# Side-chain replacements in a minibinder against a Sphingomonadales toxin

The target is a toxin from Sphingomonadales, possibly a single domain of it, and the binder is an 85-residue miniprotein.

Target sequence: MSSYKISQRADEDILSIARYTIATFGAQQAEIYHAGLHKTFDFLASNPAAARERTEIDPPVRAHRYQSHLVVYEIAENGDVLILRVPHAKTDWLND

Starting binder sequence: SIFMSKKNKELEKIAEEIIEAAEKGDEKEVEKLLKELKEEARRVAEAASGPEAAFFIMIRAANMIYLLSLDANKNVTLYSAEQVN

Structure prediction before any mutation:
Amino acid sequence: MSSYKISQRADEDILSIARYTIATFGAQQAEIYHAGLHKTFDFLASNPAAARERTEIDPPVRAHRYQSHLVVYEIAENGDVLILRVPHAKTDWLND
Amino acid sequence: SIFMSKKNKELEKIAEEIIEAAEKGDEKEVEKLLKELKEEARRVAEAASGPEAAFFIMIRAANMIYLLSLDANKNVTLYSAEQVN
């Protein structure tokens, strides 16, 4: 079974999203959002090539849209998906 | 570390025990404590109704990240992943 791992920077992104979603939308909507985010990670682990490799970025990464965020990831040599970042889709996450 | 969408002392205590067990590498104790966390989360949800039953807990312990999710219908799901640099 394929798996995913979360980088330290992605974990920090996820925590920031949690604080924002609770403050803005309350606990129920935050729970829905974060449950869906983690289901998206499961989906990518099972479908690593779901998003194309963006070779215009150095080093190249893949990005999959989830709601208002992008799940930025790579495929490790062992086939695991490594979640690198989870930036807001409208921000300039490449210069972050 | 522990993030909770709703503060609860009993849940926080169990989450702290999970962190301690994980740091000692005691995987069986972690598994037991995750079960206890799920059971306590359900008890907390029974005291609430509708949207107020929903909440989540994120636990970072050793090299693992756990998300315990409880939806408005009191369904409990645990997601887990390894954290890497």
């Amino acid at each position: 079974m394929s798996s995913y791992k979360i980088s330290q920077r992605a974990d920090e992104d996820i925590l920031s999203i949690a604080r924002y979603t609770i403050a803005t939308f309350g606990a129920q909507q935050a729970e829905i959002y974060h449950a869906g985010l983690h289901k998206t990670f499961d989906f990518l682990a099972s479908n690593p090539a779901a998003a194309r490799e963006r070779t215009e970025i150095d080093p190249p990464v893949r990005a999959h849209r989830y709601q208002s965020h992008l799940v930025v990831y790579e495929i490790a040599e062992n086939g695991d998906v490594l979640i690198l970042r989870v930036p807001h889709a409208k921000t300039d996450w490449l210069n972050d | 570390s522990i993030f909770m969408s709703k503060k609860n002392k009993e849940l926080e205590k169990i989450a702290e025990e999970i962190i301690e067990a994980a740091e000692k590498g005691d995987e069986k104790e972690v598994e037991k404590l995750l079960k206890e966390l799920k059971e306590e989360a359900r008890r907390v949800a029974e005291a609430a109704s509708g949207p107020e039953a929903a909440f989540f807990i994120m636990i970072r312990a050793a090299n693992m990240i756990y998300l315990l999710s409880l939806d408005a219908n009191k369904n409990v799901t645990l997601y887990s992943a390894e954290q890497v640099n």

The site on the target has two parts. One is a helical face, where nonpolar Ile14, Leu15, Ala18 and Ile22 lie among Asp11, Glu31, His34 and His38. The other is a short strand running from Lys5 to Ser7. The binder lays side chains from its strands against the helical face, while its fourth strand pairs with the target's strand through backbone hydrogen bonds.

All structures and outcomes here are computed predictions, untested by experiment. Each step makes one or two replacements in the binder and is compared with the running best, initially the starting design.

## Step 1: Ser69His

Ser69, on the binder's third strand, hydrogen-bonds to target Glu31. In the Ser69His variant, predicted recognition of the target is far poorer, and no reliable bound arrangement emerges. A histidine ring probably cannot reproduce a bond made at the short reach of a serine hydroxyl.

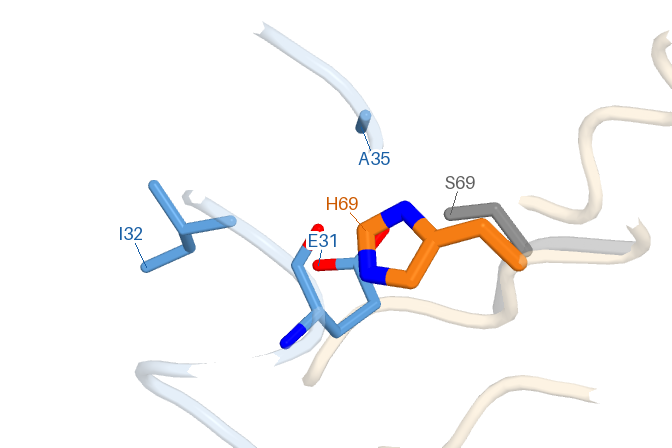
Ser69His overlaid on the earlier pose near target Glu31, Ile32 and Ala35, with the old side chain gray, the new one orange and target residues blue. Here and below, any dashes link polar atoms that lie close in one sampled model; only those that persist from model to model count as bonds in the text.

## Step 2: Phe56Trp+Glu82Arg

Phe56, on the binder's second strand, nestles among target Ala18, Ile22, Ala30, Glu31 and His34. Glu82, on the fourth, forms a salt bridge with target Lys5 and a backbone hydrogen bond with target Ile6. The variant's computed affinity, set against the running best, comes out far behind, and its placement is uncertain. Tryptophan may overfill the pocket and arginine may repel the lysine, but this pair cannot separate the two effects.

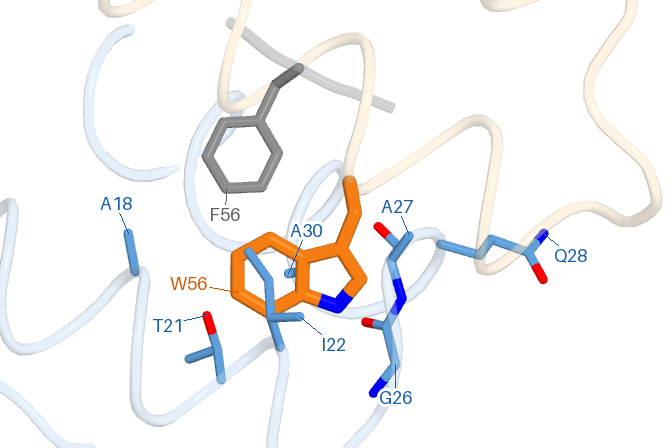
Phe56Trp overlaid on the earlier pose, with target Ala18, Ile22, Ala30 and their neighbors.

## Step 3: Gln83Ile

Gln83, on the binder's fourth strand, rests against target Gln8. With isoleucine there, modelled binding is stronger than that of the running best. Ile83 touches both Gln8 and Asp11 of the target, although binder Ile65 loses its packing against target Ile6 and Asp11. Beta-branched side chains favor extended backbones, so isoleucine may steady the pairing strand. Gln83Ile is carried forward.

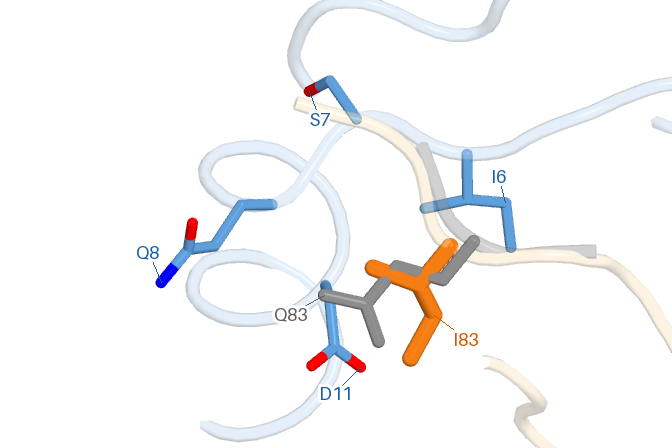
Gln83Ile beside target Ile6, Ser7, Gln8 and Asp11.

## Step 4: Leu70Val

Leu70, on the binder's third strand, only grazes target Glu31. In the presence of Leu70Val, predicted binding appears essentially unaffected. Valine is just as peripheral, which probably explains why the shorter side chain matters little. The running best is unchanged.

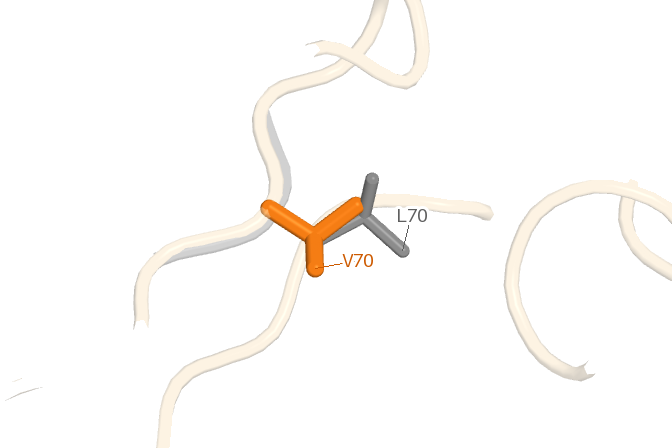
Leu70Val, with no target residue close enough to draw.

## Step 5: Leu70Arg

The same leucine, at the fringe of target Glu31, now becomes arginine. Predicted affinity stays about the same, and the replacement is not kept. Arg70 forms no salt bridge with the glutamate: opposite charges generally need suitable distance and geometry to pair.

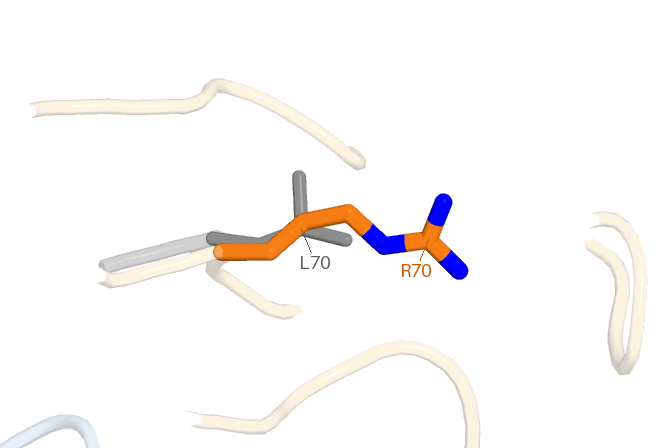
Leu70Arg, with no target residue within drawing range.

## Step 6: Ala81Ser+Glu82Arg

On the binder's fourth strand, Ala81 touches target Tyr4 and Ile6, and Glu82 pairs with the charge of target Lys5. In this variant, modelled recognition of the target is far poorer. Both new residues keep the old packing, and the backbone bond to target Ile6 survives, but the salt bridge is gone. Charge reversal is the likeliest cause, though a polar serine against nonpolar neighbors may add to the cost.

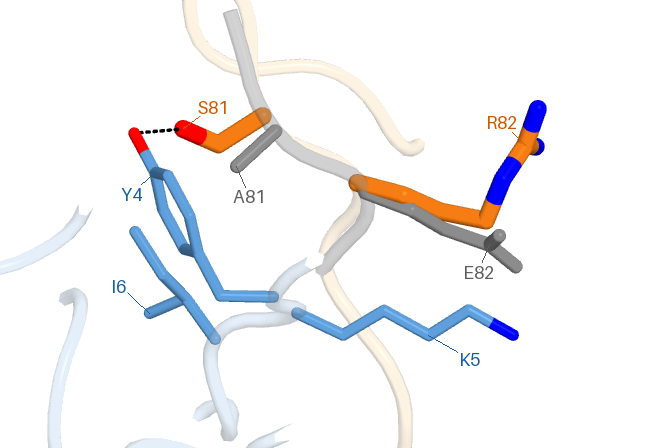
Ala81Ser+Glu82Arg beside target Tyr4, Lys5 and Ile6.

## Step 7: Leu70His+Ser80Val

Binder Leu70 hardly reaches target Glu31, and Ser80, on the fourth strand, only brushes target Tyr4. The variant's expected affinity comes out far behind that of the running best, with no dependable model of the complex. Such marginal contacts do not explain the loss.

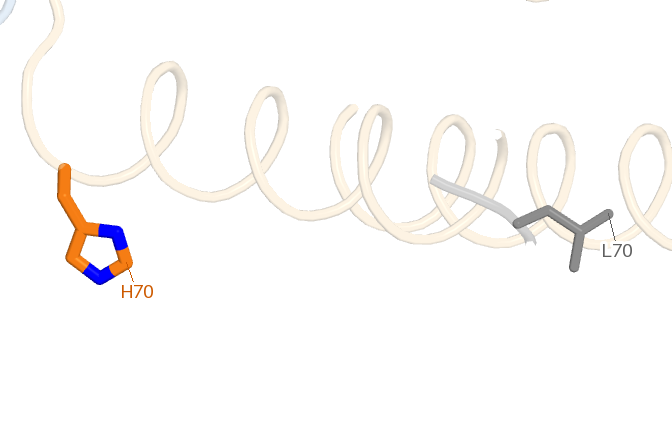
Leu70His overlaid on the earlier pose, with no target residue near enough to show.

## Step 8: Ser5Ala+Pro51Gly

Both positions lie in binder loops, Ser5 against target Ile22 and Ala27, and Pro51 against target Gln28. Computed binding is much weaker than that of the running best. Ala5 keeps both of serine's partners, but Gly51 makes no lasting contact. Binder Lys6 also parts from target Ala27, and binder Met58 from target Ala18. Exchanging rigid proline for flexible glycine may loosen the loop, although this step alone cannot assign the blame.

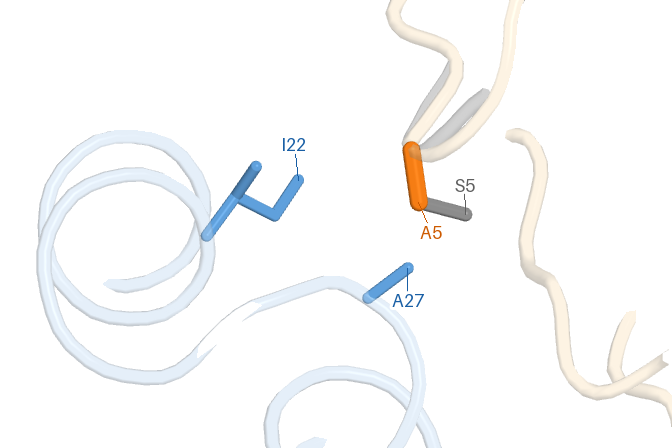
Ser5Ala beside target Ile22 and Ala27.

## Step 9: Arg60Met

Arg60, on the binder's second strand, makes a salt bridge with target Asp11. In the presence of Arg60Met, predicted binding appears greatly diminished, and the binder finds no well-defined position. Methionine is long and flexible but uncharged, so it probably leaves the aspartate at the interface without a compensating partner.

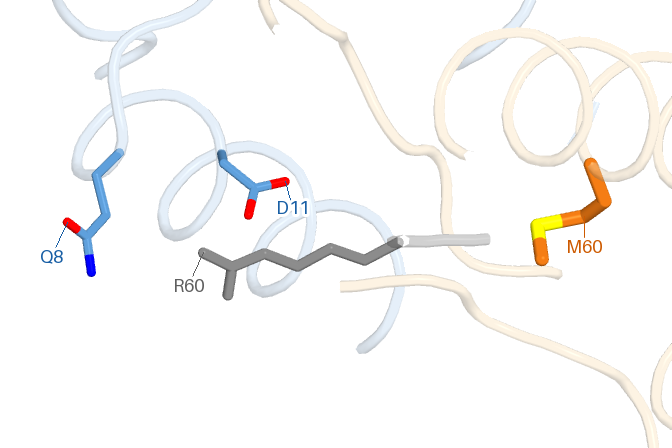
Arg60Met overlaid on the earlier pose, with target Gln8 and Asp11.

## Step 10: Leu67Glu+Asn85Ser

Leu67, on the binder's third strand, lies against target His38, while the binder's terminal Asn85 scarcely meets target Gln8. Predicted affinity for the variant goes down sharply, leaving no trustworthy contacts to inspect. Burying a carboxylate in place of leucine, near target Asp11, is a plausible cause, though neither replacement is tested alone.

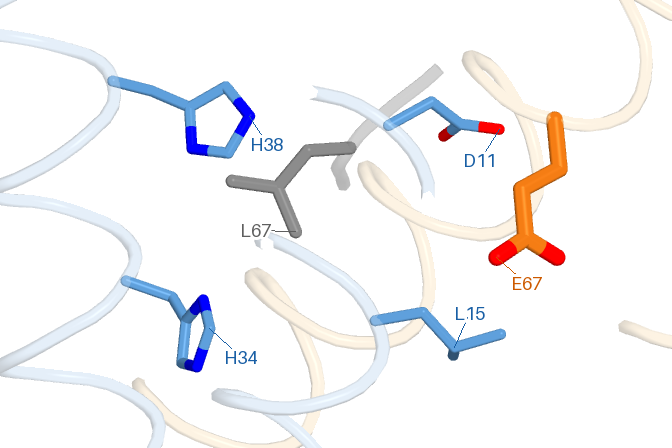
Leu67Glu overlaid on the earlier pose, with target Asp11, Leu15, His34 and His38.

## Step 11: Ser5Ala+Leu70Val

Binder Ser5 touches target Ile22 and Ala27 from its loop, and binder Leu70 skims target Glu31. In this variant, predicted recognition of the target is better, and both replacements are carried forward.

Ala5 now contacts only target Ile22, and Val70 remains peripheral. Since Leu70Val alone is neutral, the gain probably depends on alanine, perhaps together with valine. A methyl group may suit the nonpolar isoleucine better than a hydroxyl does. The result also points to Pro51Gly as the likelier problem in step 8.

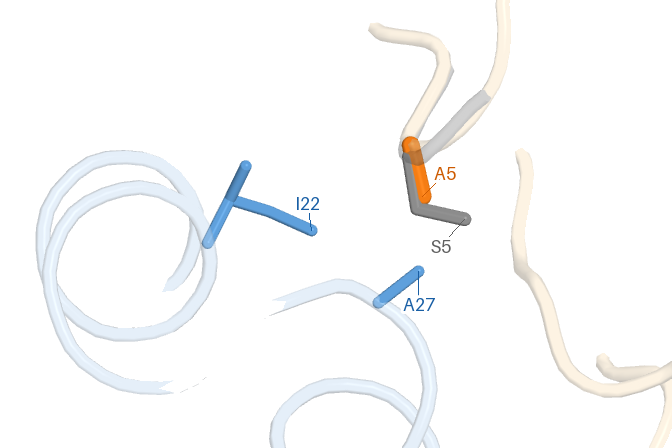
Ser5Ala with target Ile22 and Ala27.

## Step 12: Phe55Ile+Glu82Phe

Phe55, on the binder's second strand, has only a glancing contact with target Glu31, whereas binder Glu82 engages target Lys5 and Ile6. The variant's modelled affinity, set against the running best, comes out far behind, and its binding mode is unresolved. Phenylalanine cannot form the salt bridge to the lysine. Every variant lacking Glu82 fares badly, which suggests that its charge matters, though each carries a second replacement.

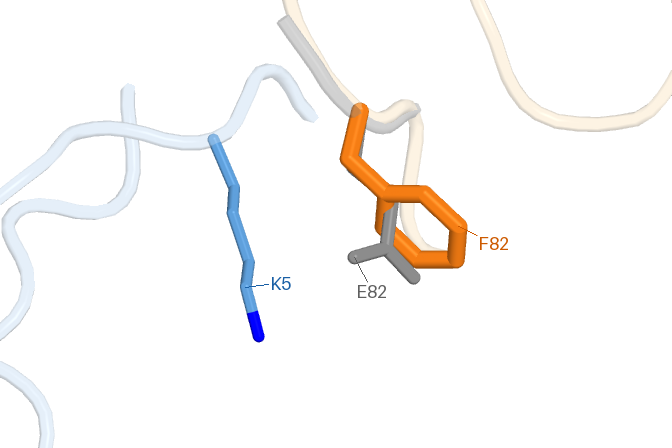
Glu82Phe beside target Lys5.

## Step 13: Ile65Phe

Ile65, on the binder's third strand, now sits almost out of reach of target Ile6 and Asp11. With phenylalanine there, computed binding is stronger than that of the running best. The ring packs against target Ile6, Ile14 and His38, apparently filling a space between strand and helices that isoleucine cannot span. Elsewhere, binder Val84 gains contact with target Leu82, and binder Ile83 releases target Asp11. Ile65Phe is carried forward.

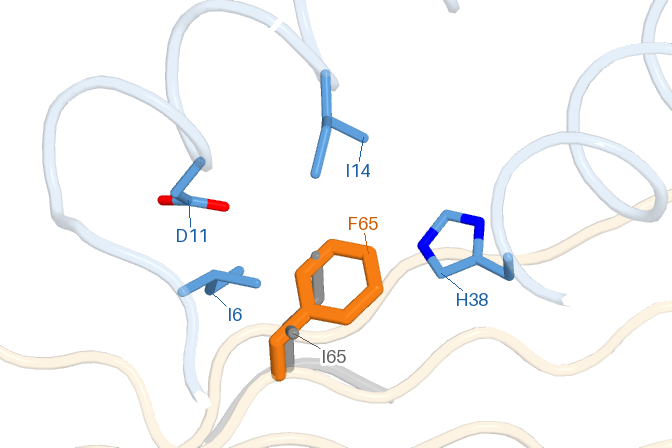
Ile65Phe among target Ile6, Asp11, Ile14 and His38.

## Step 14: Phe56Ser+Arg60Ile

On the binder's second strand, Phe56 fills the pocket around target Ala18, Ile22 and His34, and Arg60 pairs with target Asp11. With both replaced, predicted binding appears severely diminished. Ser56 retains only a faint contact with target Glu31, and Ile60 touches target Leu15 with no salt bridge. Nearby contacts shift too, including the loss of binder Phe3 from that leucine. The emptied pocket and the missing charge probably both contribute, although step 9 shows that replacing Arg60 can be very costly by itself.

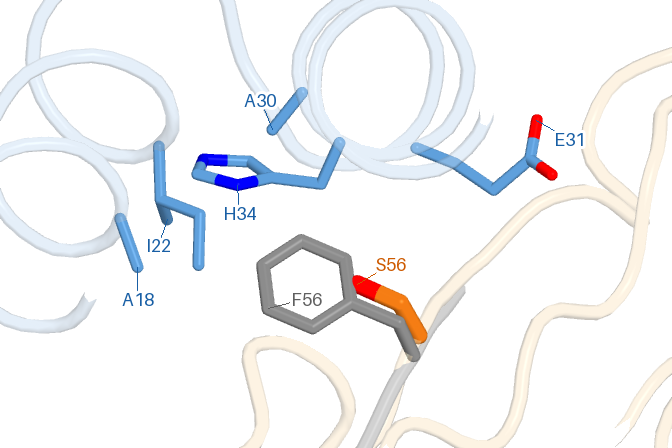
Phe56Ser among target Ala18, Ile22, Ala30, Glu31 and His34.

## Step 15: Met58Pro

Met58, on the binder's second strand, reaches target Ile14, Ala18 and His34. Predicted affinity for the Met58Pro variant goes down. Proline makes no persistent target contact, and binder Lys6 leaves target Ala27. Lost nonpolar packing is a likely reason, and proline, lacking a backbone NH, may also disturb the sheet.

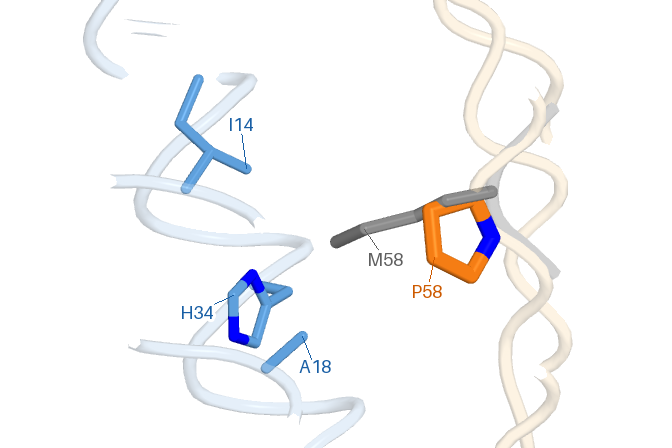
Met58Pro beside target Ile14, Ala18 and His34.

## Step 16: Lys6Gln+Asp71His

Lys6, in a binder loop, leans on target Ala27, and Asp71, on the third strand, makes minimal contact with target Glu31. In this variant, computed recognition of the target is far poorer, and no convincing complex forms. These modest contacts do not account for so large an effect.

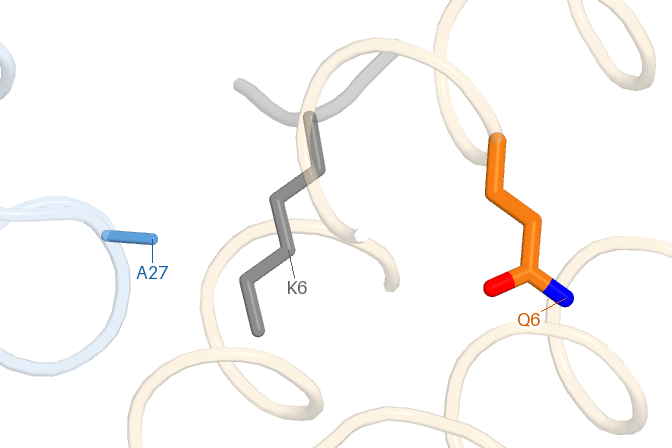
Lys6Gln overlaid on the earlier pose, with target Ala27.

## Step 17: Ile83Tyr

In the running best, Ile83 on the fourth strand contacts target Ile6 and Gln8. The expected affinity of the Ile83Tyr variant comes out behind. Tyrosine keeps the contact with target Ile6 and adds a hydrogen bond to target Asp11, and some packing is gained elsewhere. However, binder Phe65 loses target Ile14, binder Leu67 loses target His34, and binder Val84 loses its backbone bond to target Gln8. Accommodating the larger ring seems to cost more than the new contacts return.

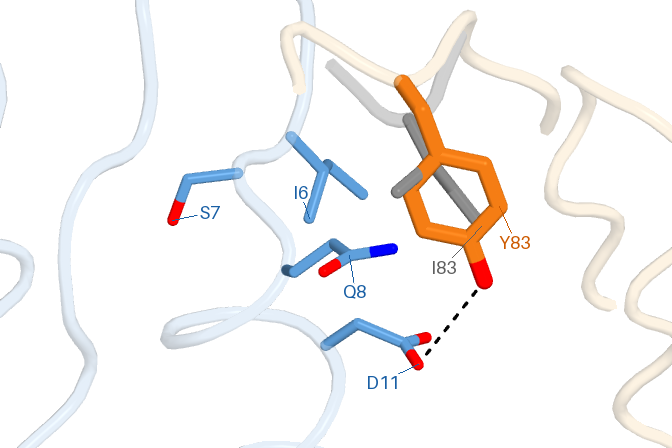
Ile83Tyr beside target Ile6, Ser7, Gln8 and Asp11.

## The resulting design: Ser5Ala+Ile65Phe+Leu70Val+Gln83Ile

The overall best is the design from step 13. It is predicted to bind far better than the start, and its interface is modelled with confidence.

Final binder sequence: SIFMAKKNKELEKIAEEIIEAAEKGDEKEVEKLLKELKEEARRVAEAASGPEAAFFIMIRAANMFYLLSVDANKNVTLYSAEIVN

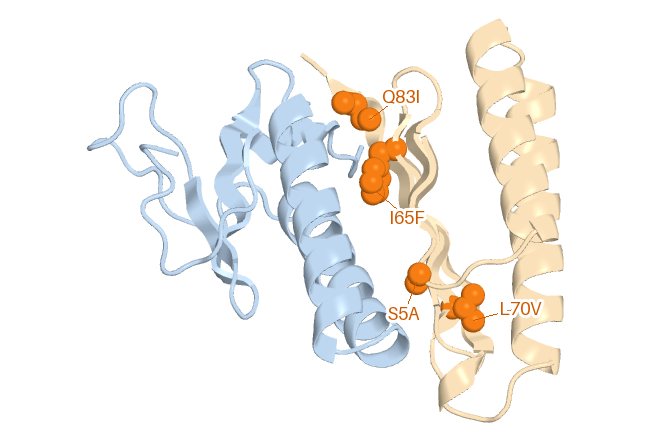
The whole final complex, with the target pale blue, the binder pale orange and the side chains that differ from the start as orange spheres.

## What this target wants from a binder

Against the helical face, the predictions favor a broad, largely nonpolar surface made of binder Phe3, Phe56, Met58, Phe65, Leu67 and Tyr79. Position 65 does better with phenylalanine than isoleucine, and position 58 with methionine than proline. The case for Phe56 and Leu67 rests on paired replacements, and that for Phe3 and Tyr79 on contacts alone.

Around this surface, they favor matched polar partners: binder Arg60 for target Asp11, a small hydrogen-bonding Ser69 for target Glu31, and probably an acidic Glu82 for target Lys5. Along the target's strand, they favor preserving the backbone bonds from binder Glu82 and Val84, with isoleucine between them in preference to glutamine or tyrosine. At the rim, alanine appears to suit binder position 5, while position 70 accepts leucine, valine or arginine.

The predictions argue against removing either salt bridge, putting proline in the second strand, or crowding position 69. Less directly, they also disfavor resizing Phe56, placing an acid at binder position 67, and loosening the loop at binder Pro51.